# Substitutions in an antibody Fv directed at a conserved repeat domain protein

The target is a conserved repeat domain protein from *Saprospira grandis*, possibly a single domain of it.

Target sequence: MQDSSIVVKMEKPRNAAAPTAFTPNNDGNNDRFFIQGDEKVEQVLVFRVYDRWGELVYEGVDLDPNDPQQGWDGSFKGKPMNSGVYAWYAEVLYIDGETAVIKGAVNLLR

Starting Fv, numbered sequentially along each chain: VH: QVQLVQSGAEVKKPGASVKVSCKASGYTFTDYDMHWVRQAPGQGLEWMGEIDPEDGETNYNEKFKSRVTMTRDTSTSTVYMELSSLRSEDTAVYYCARAELIGNLDLWGQGTTVTVSS VL: DIQMTQSPSSLSASVGDRVTITCRASQGIFFLSAWYQQKPGKAPKLLIYSTDDLQTGVPSRFSGSGSGTDFTFTISSLQPEDIATYYCQQRQSRQVTFGQGTKLEIK

Modelled complex:
Amino acid sequence: MQDSSIVVKMEKPRNAAAPTAFTPNNDGNNDRFFIQGDEKVEQVLVFRVYDRWGELVYEGVDLDPNDPQQGWDGSFKGKPMNSGVYAWYAEVLYIDGETAVIKGAVNLLR
Amino acid sequence: QVQLVQSGAEVKKPGASVKVSCKASGYTFTDYDMHWVRQAPGQGLEWMGEIDPEDGETNYNEKFKSRVTMTRDTSTSTVYMELSSLRSEDTAVYYCARAELIGNLDLWGQGTTVTVSS
Amino acid sequence: DIQMTQSPSSLSASVGDRVTITCRASQGIFFLSAWYQQKPGKAPKLLIYSTDDLQTGVPSRFSGSGSGTDFTFTISSLQPEDIATYYCQQRQSRQVTFGQGTKLEIK
């Protein structure tokens, strides 16, 4: 079920991206929303998720890419968030020392 | 045809209330938040608030919170905005607008002119 | 409350000119910004969302950019039909705020 559209469209050797949907249903699959990247991505400096009201519902700092435990579980203050569209933003550090901002939307599906 | 169609112009006296309707068609009504934005003559856009048509939850601009009520009827795909205790400065065109991605208002109604005069 | 300060408030330019309008937020880092065009007697029309994403059907001469608190809207080559008032907008922390508008005229 993973959205492969996150993968490089034009053969970019240092891709970082996030899926367009996840299903935090606690079934062991796609339960967490996290930044994914190839071997050129060293660190996720900041990762933020906002709800439909523009409220910050998740913030991670100095995260490892490709680690589901370093991502959003679809909850805020101990409560599961509703299905819907959430906006996200991240700043990524590449192994060559350069940084980039990536952003998008994700569908939380229950 | 994707559109928002609003009720017609209103003329009101100070102290009265007005209720403007906004009927959605051509898309899944409950999938998108609905916003209300007003524009006084010769002035800019002023956000009044929003409603989630799925559960009716609202979020109002603090300026209007004590006087505005937004509701919806899912059976008719219609959102309503009621503004009470009207004053002359409430004279404006009132727009409903659909949000596609968290506050980007991609579809607008034609506007409803509300005139408040003694 | 987050305020959006838009400049200039009015602008006169010739067909073919590059036009730039700026908007500054009073606080916060946010990418949830948008730009609207409003022609006299009409509802606003969304042109740019999420800082730099072009709405479907909008000509490519329109663009947006920015980060942090500073956002820019550009018309690369002004056309006669671009006479309008332009508004920036932000969305954050349960607030939506519009800039005061920039009236664009052709000289």

All structures and binding effects described here are model predictions, and experiments might show otherwise.

## The CDRs around target Arg52, Trp53 and Gly54

The first design combines heavy-chain D52Y with light-chain I29V and is a better predicted binder than the starting Fv. In CDR-H2, Asp52 forms a salt bridge with target Arg52, whereas tyrosine hydrogen-bonds to the arginine and rests against it, a pairing that plausibly suits the flat guanidinium group. In CDR-L1, Val29 gives up a marginal contact while neighbouring Phe30 settles against target Tyr50. Either substitution could be responsible, and both are carried forward in the reference, the best design so far.

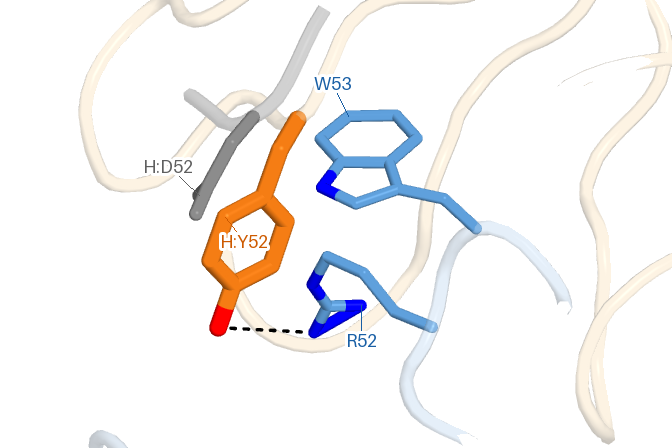
Heavy-chain D52Y beside target Arg52 and Trp53, with the old side chain in gray, the new one in orange and target residues in blue. Each close-up shows one of several predicted models, with close polar atoms joined by dashes; the text counts only contacts that most of the models share.

With light-chain D52E and R91T, predicted affinity is lower than that of the reference. Glutamate preserves the CDR-L2 salt bridge to target Lys103. In CDR-L3, however, Arg91 lies against target Trp53 and Gly54 and hydrogen-bonds to the Trp53 backbone, while the short threonine hardly reaches either residue. That lost reach is the likelier cause.

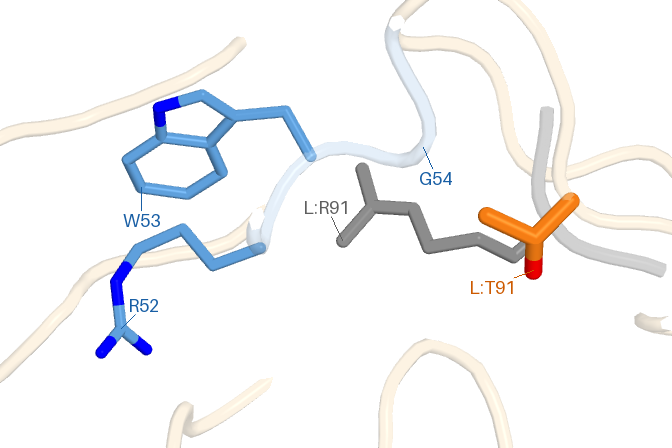
Light-chain R91T with target Arg52, Trp53 and Gly54.

Heavy-chain I102V together with light-chain S93N is predicted to be harmless but brings no gain, so the reference stands. The smaller valine in CDR-H3 retains contact with target Arg52 and Ala87 but leaves Tyr86. Light-chain residue 93 bonds to target Gly54 backbone to backbone, which asparagine can do as readily as serine.

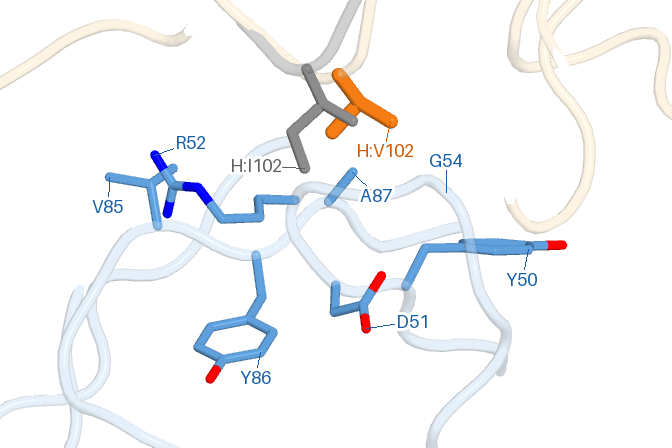
Heavy-chain I102V near target Arg52, Tyr86 and Ala87.

Light-chain F30M and R94T produce a large predicted loss. Methionine keeps the contact that Phe30 makes with target Tyr50. Arg94 lies along target Trp53 and Glu55 and shares a backbone hydrogen bond with Trp53, but threonine only grazes the tryptophan. The adjacent bond from light-chain Ser93 to target Gly54 also disappears, suggesting that the long arginine helps seat this whole stretch of CDR-L3.

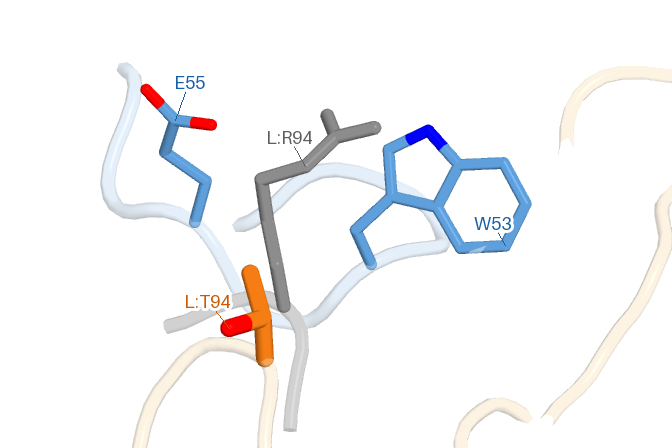
Light-chain R94T with target Trp53 and Glu55.

## The strands around target Tyr50 and the adjoining loop

A design carrying heavy-chain Y52K and light-chain F30W and F31M ranks lower than the reference. Lysine replaces the hydrogen bond to target Arg52 with a nearby positive charge, which is probably repulsive. In CDR-L1, Phe31 spans target Tyr50, Ala87, Trp88, Tyr89 and Lys103, whereas methionine touches only Tyr50, and Trp30 shifts from Tyr50 to Tyr89. Both the like charge and the reduced coverage could contribute.

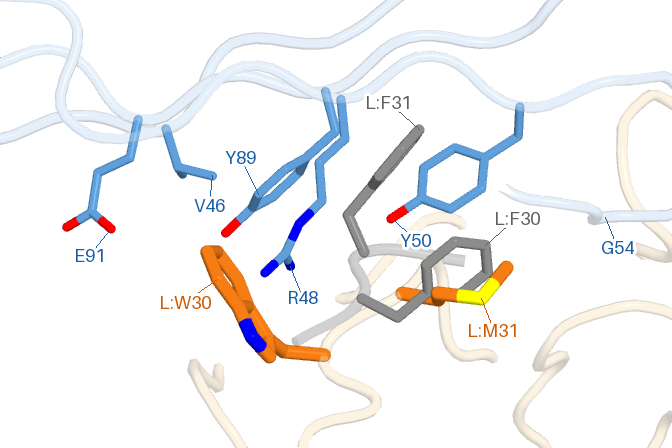
Light-chain F31M and F30W near target Tyr50 and Tyr89, with the old binder laid onto the new pose.

Heavy-chain I102V and light-chain S93N return, now with light-chain Q92Y, and the result is a predicted gain. All three enter the reference. Since the first two made no difference as a pair, the tyrosine appears to be responsible, at least in their company. Its own contacts do not explain why, as it merely brushes target Tyr50, Trp53 and Gly54. The effect may be indirect: heavy-chain Leu101 now meets target Ala87 and Ala105, and light-chain Ser50 gains a backbone hydrogen bond with target Lys103, although heavy-chain Val102 keeps only its contact with Ala87.

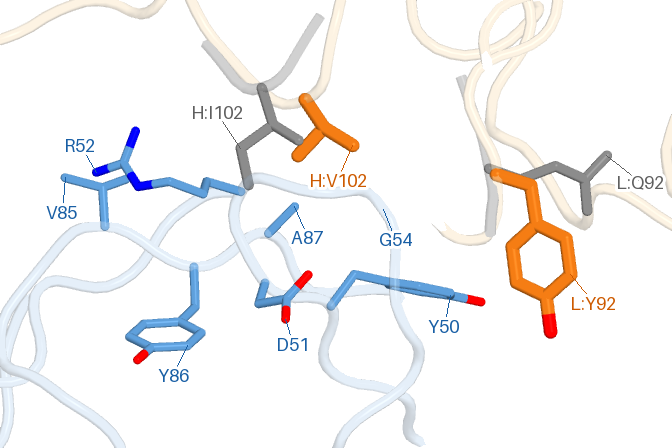
Heavy-chain I102V and light-chain Q92Y near target Tyr50, Gly54 and Ala87.

Light-chain R91L with Q95V gives a poorer predicted binder. Leucine sits against target Trp53 and Gly54 but cannot make the arginine's hydrogen bonds to the backbone of target Arg52 and Trp53. Residue 95 has no lasting target contact in either form. Light-chain Phe30 also comes away from target Arg48 and Tyr50, so the loss cannot be assigned to the missing hydrogen bonds alone.

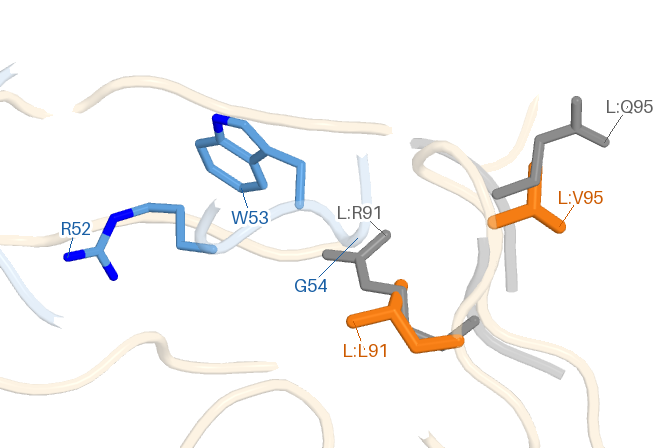
Light-chain R91L and Q95V, shown with target Arg52, Trp53 and Gly54.

The light-chain combination F30D, F31W and S50K is predicted to be harmful. Asp30 forms a salt bridge with target Arg48 and a hydrogen bond with Tyr50, Trp31 covers much the same surface as phenylalanine, and Lys50 keeps the backbone bond to target Lys103. These contacts offer no clear reason for the outcome. Possible costs include an added positive charge near target Lys103 and the separation of light-chain Leu32 from target Tyr50.

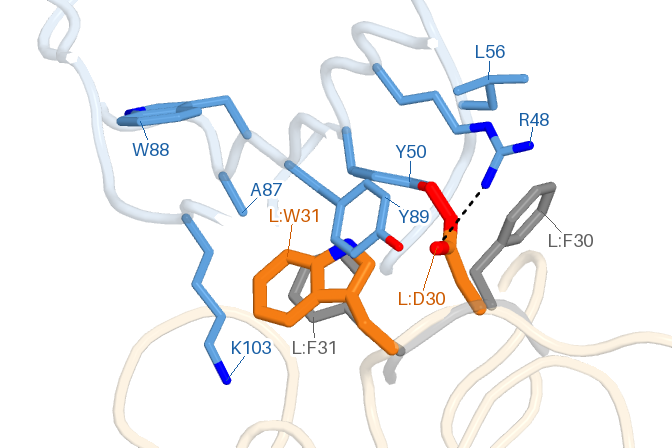
Light-chain F31W and F30D with target Arg48, Tyr50, Tyr89 and Lys103.

Predicted affinity is also lower with heavy-chain Y52W and light-chain L32Y and S50G. Tryptophan touches target Arg52 and Trp53 but lacks the tyrosine's hydrogen bond. Target Arg52 exchanges its salt bridge to heavy-chain Asp33 for bridges to heavy-chain Glu54, Asp55 and Glu57, so added charge pairs need not signal improvement. In the light chain, residue 32 moves from target Tyr50 to Lys103, and Gly50 loses the backbone bond to that lysine.

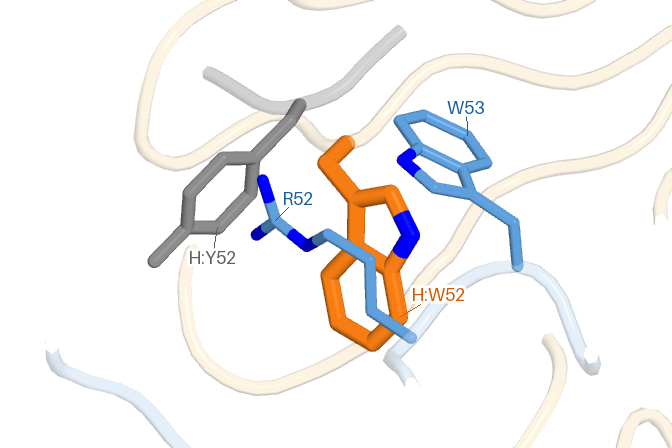
Heavy-chain Y52W beside target Arg52 and Trp53.

## CDR-H3, CDR-L1 and CDR-L3 across the site

The design with heavy-chain L101G and light-chain F30S and R91L ranks higher and becomes the reference. Glycine gives up the leucine's contacts with target Ala87 and Ala105, but neighbouring Val102 now extends its contact to target Arg52, Val85 and Tyr86. Removing bulk may let CDR-H3 settle closer. Light-chain Ser30 still meets target Tyr50, and Leu91 again lies against target Trp53 and Gly54. R91L has now accompanied both a loss and a gain, so its effect either depends on context or is outweighed by its companions.

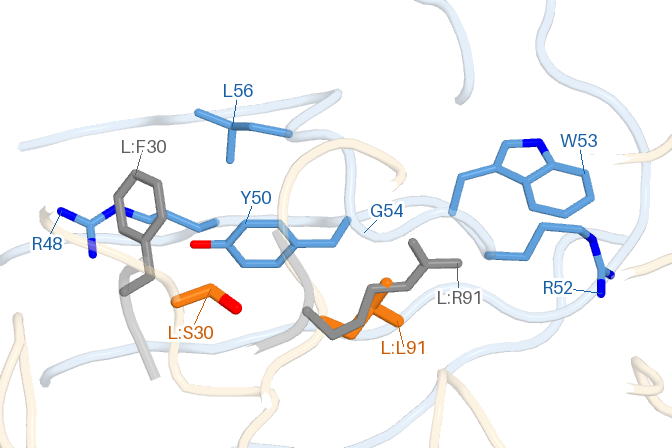
Light-chain R91L and F30S with target Arg48, Tyr50, Trp53 and Gly54.

Light-chain F31G and R94V together rank far lower. No reliable bound arrangement emerges, so the new contacts are unknown. In the reference, Phe31 covers the strand surface from target Tyr50 to Lys103, while Arg94 lies along target Trp53 and forms a salt bridge with Glu55. Shortening both side chains presumably removes supports on both the strands and the loop.

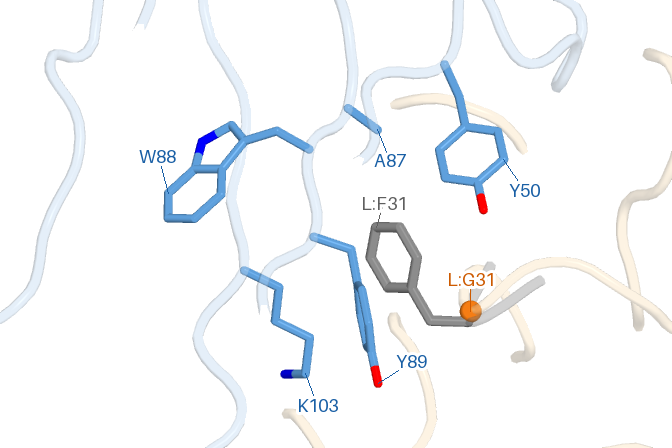
Light-chain F31G near target Tyr50, Trp88, Tyr89 and Lys103, with the variant laid onto the earlier design's pose.

Restoring starting residues through heavy-chain Y52D and V102I and light-chain L91R yields a predicted loss. Heavy-chain Asp52 recovers its salt bridge with target Arg52, and light-chain Arg91 a hydrogen bond to that residue's backbone. However, Arg91 leaves target Gly54, and heavy-chain Ile102 does not touch target Val85. Close fit may matter more here than the recovered polar bonds, though no single reversion is isolated.

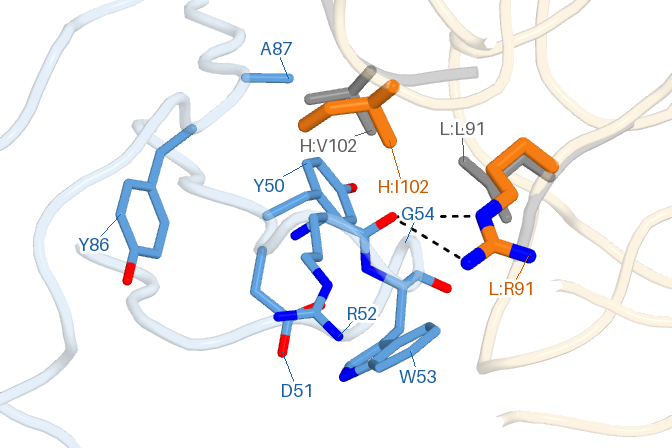
Heavy-chain V102I and light-chain L91R near target Arg52, Trp53, Gly54 and Tyr86.

## The surroundings of target Trp53, Tyr50 and Lys103

Heavy-chain E50K with light-chain L32G and L91I makes a much poorer predicted binder. The Fv adopts a different pose, in which heavy-chain residue 50 leaves target Trp53 and pairs, as lysine, with target Glu39. Light-chain Gly32 loses the leucine's hold on target Tyr50 and Ala87, and Ile91 makes no persistent contact. Reversing a charge near target Arg52 while altering nonpolar contacts may be enough to unseat the original arrangement.

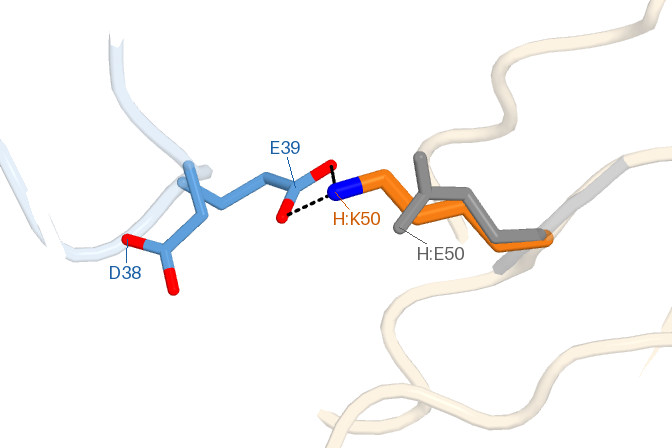
Heavy-chain E50K with target Asp38 and Glu39, the old binder laid onto the new pose.

Light-chain S50T, D52E and L91F look conservative, yet predicted affinity is much lower. Glu52 maintains the salt bridge to target Lys103, but Thr50 loses the backbone bond to it. Phe91, though larger than leucine, scarcely meets target Trp53 and Gly54, and heavy-chain Val102 slips off target Val85. Shape therefore seems to matter at these positions, beyond polarity or hydrophobicity.

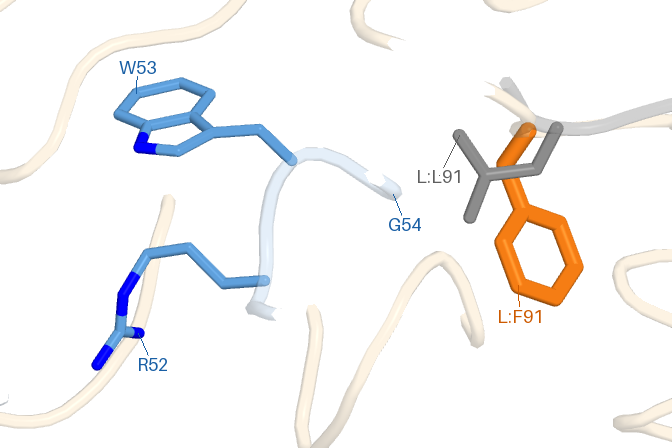
Light-chain L91F with target Arg52, Trp53 and Gly54.

Heavy-chain Y52F combined with light-chain F31N and Y92W is predicted to be very harmful. Phenylalanine stays against target Arg52 but has no hydroxyl to bond with it. The small, polar Asn31 retains only target Tyr89 from the broad patch beneath Phe31, while Trp92 remains peripheral. The uncovered patch is probably the main cost, although the lost hydrogen bond may add to it.

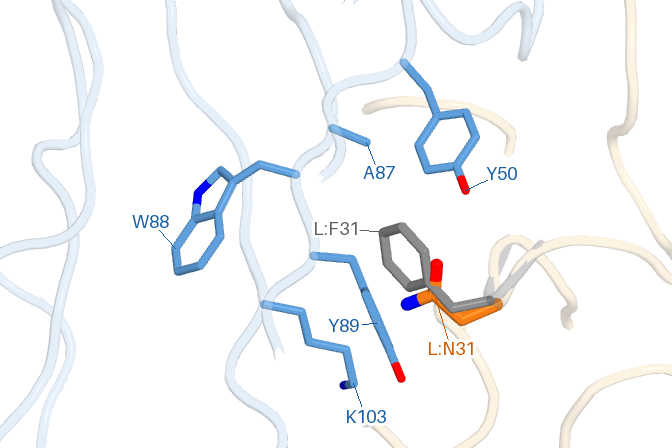
Light-chain F31N with target Tyr50, Ala87, Trp88, Tyr89 and Lys103.

## The complex and its interface

The best design overall is the reference established by L101G, F30S and R91L. It carries heavy-chain D52Y, L101G and I102V and light-chain I29V, F30S, R91L, Q92Y and S93N. Its predicted affinity is far higher than that of the starting Fv, and its interface is modelled with confidence.

Final sequence: VH: QVQLVQSGAEVKKPGASVKVSCKASGYTFTDYDMHWVRQAPGQGLEWMGEIYPEDGETNYNEKFKSRVTMTRDTSTSTVYMELSSLRSEDTAVYYCARAEGVGNLDLWGQGTTVTVSS VL: DIQMTQSPSSLSASVGDRVTITCRASQGVSFLSAWYQQKPGKAPKLLIYSTDDLQTGVPSRFSGSGSGTDFTFTISSLQPEDIATYYCQQLYNRQVTFGQGTKLEIK

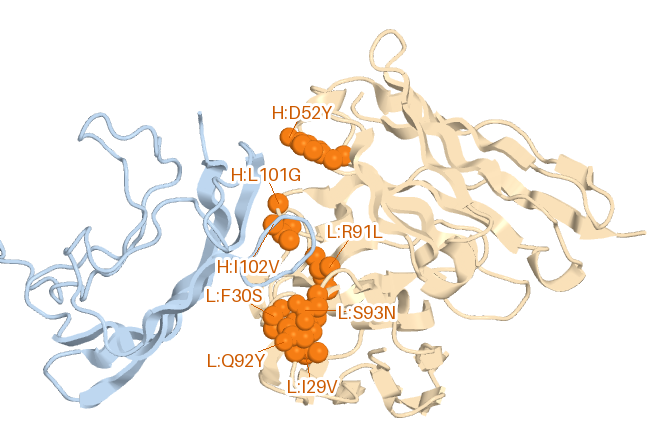
The whole final complex, with the target in pale blue, the binder in pale orange and side chains that differ from the start as orange spheres.

Because substitutions were made in groups, most preferences at individual positions are inferences. On the target's strands, the predictions favor light-chain Phe31 across Tyr50, Ala87, Trp88, Tyr89 and Lys103, with light-chain Leu32 beside it and a small serine sufficient at position 30. Target Lys103 is best met by light-chain Ser50 and the acidic Asp52 and Asp53. A compact heavy-chain Gly101 and Val102 suit target Val85, Tyr86 and Ala87.

On the target's loop, the predictions favor surrounding Arg52 with the charge of heavy-chain Asp33 and the ring and hydroxyl of heavy-chain Tyr52. Target Trp53 is enclosed by heavy-chain Glu50, Glu57 and Asn59 and by light-chain Leu91 and the long Arg94, which also pairs with target Glu55. Light-chain residues 93 and 94 supply backbone hydrogen bonds to this loop, and tyrosine is preferred to glutamine at light-chain 92.

The predictions argue against shrinking light-chain Phe31, Leu32 or Arg94, against lysine at heavy-chain 50 or 52 or light-chain 50, and against β-branched or aromatic residues at light-chain 91. Salt bridges gained at the expense of close fit are not favored.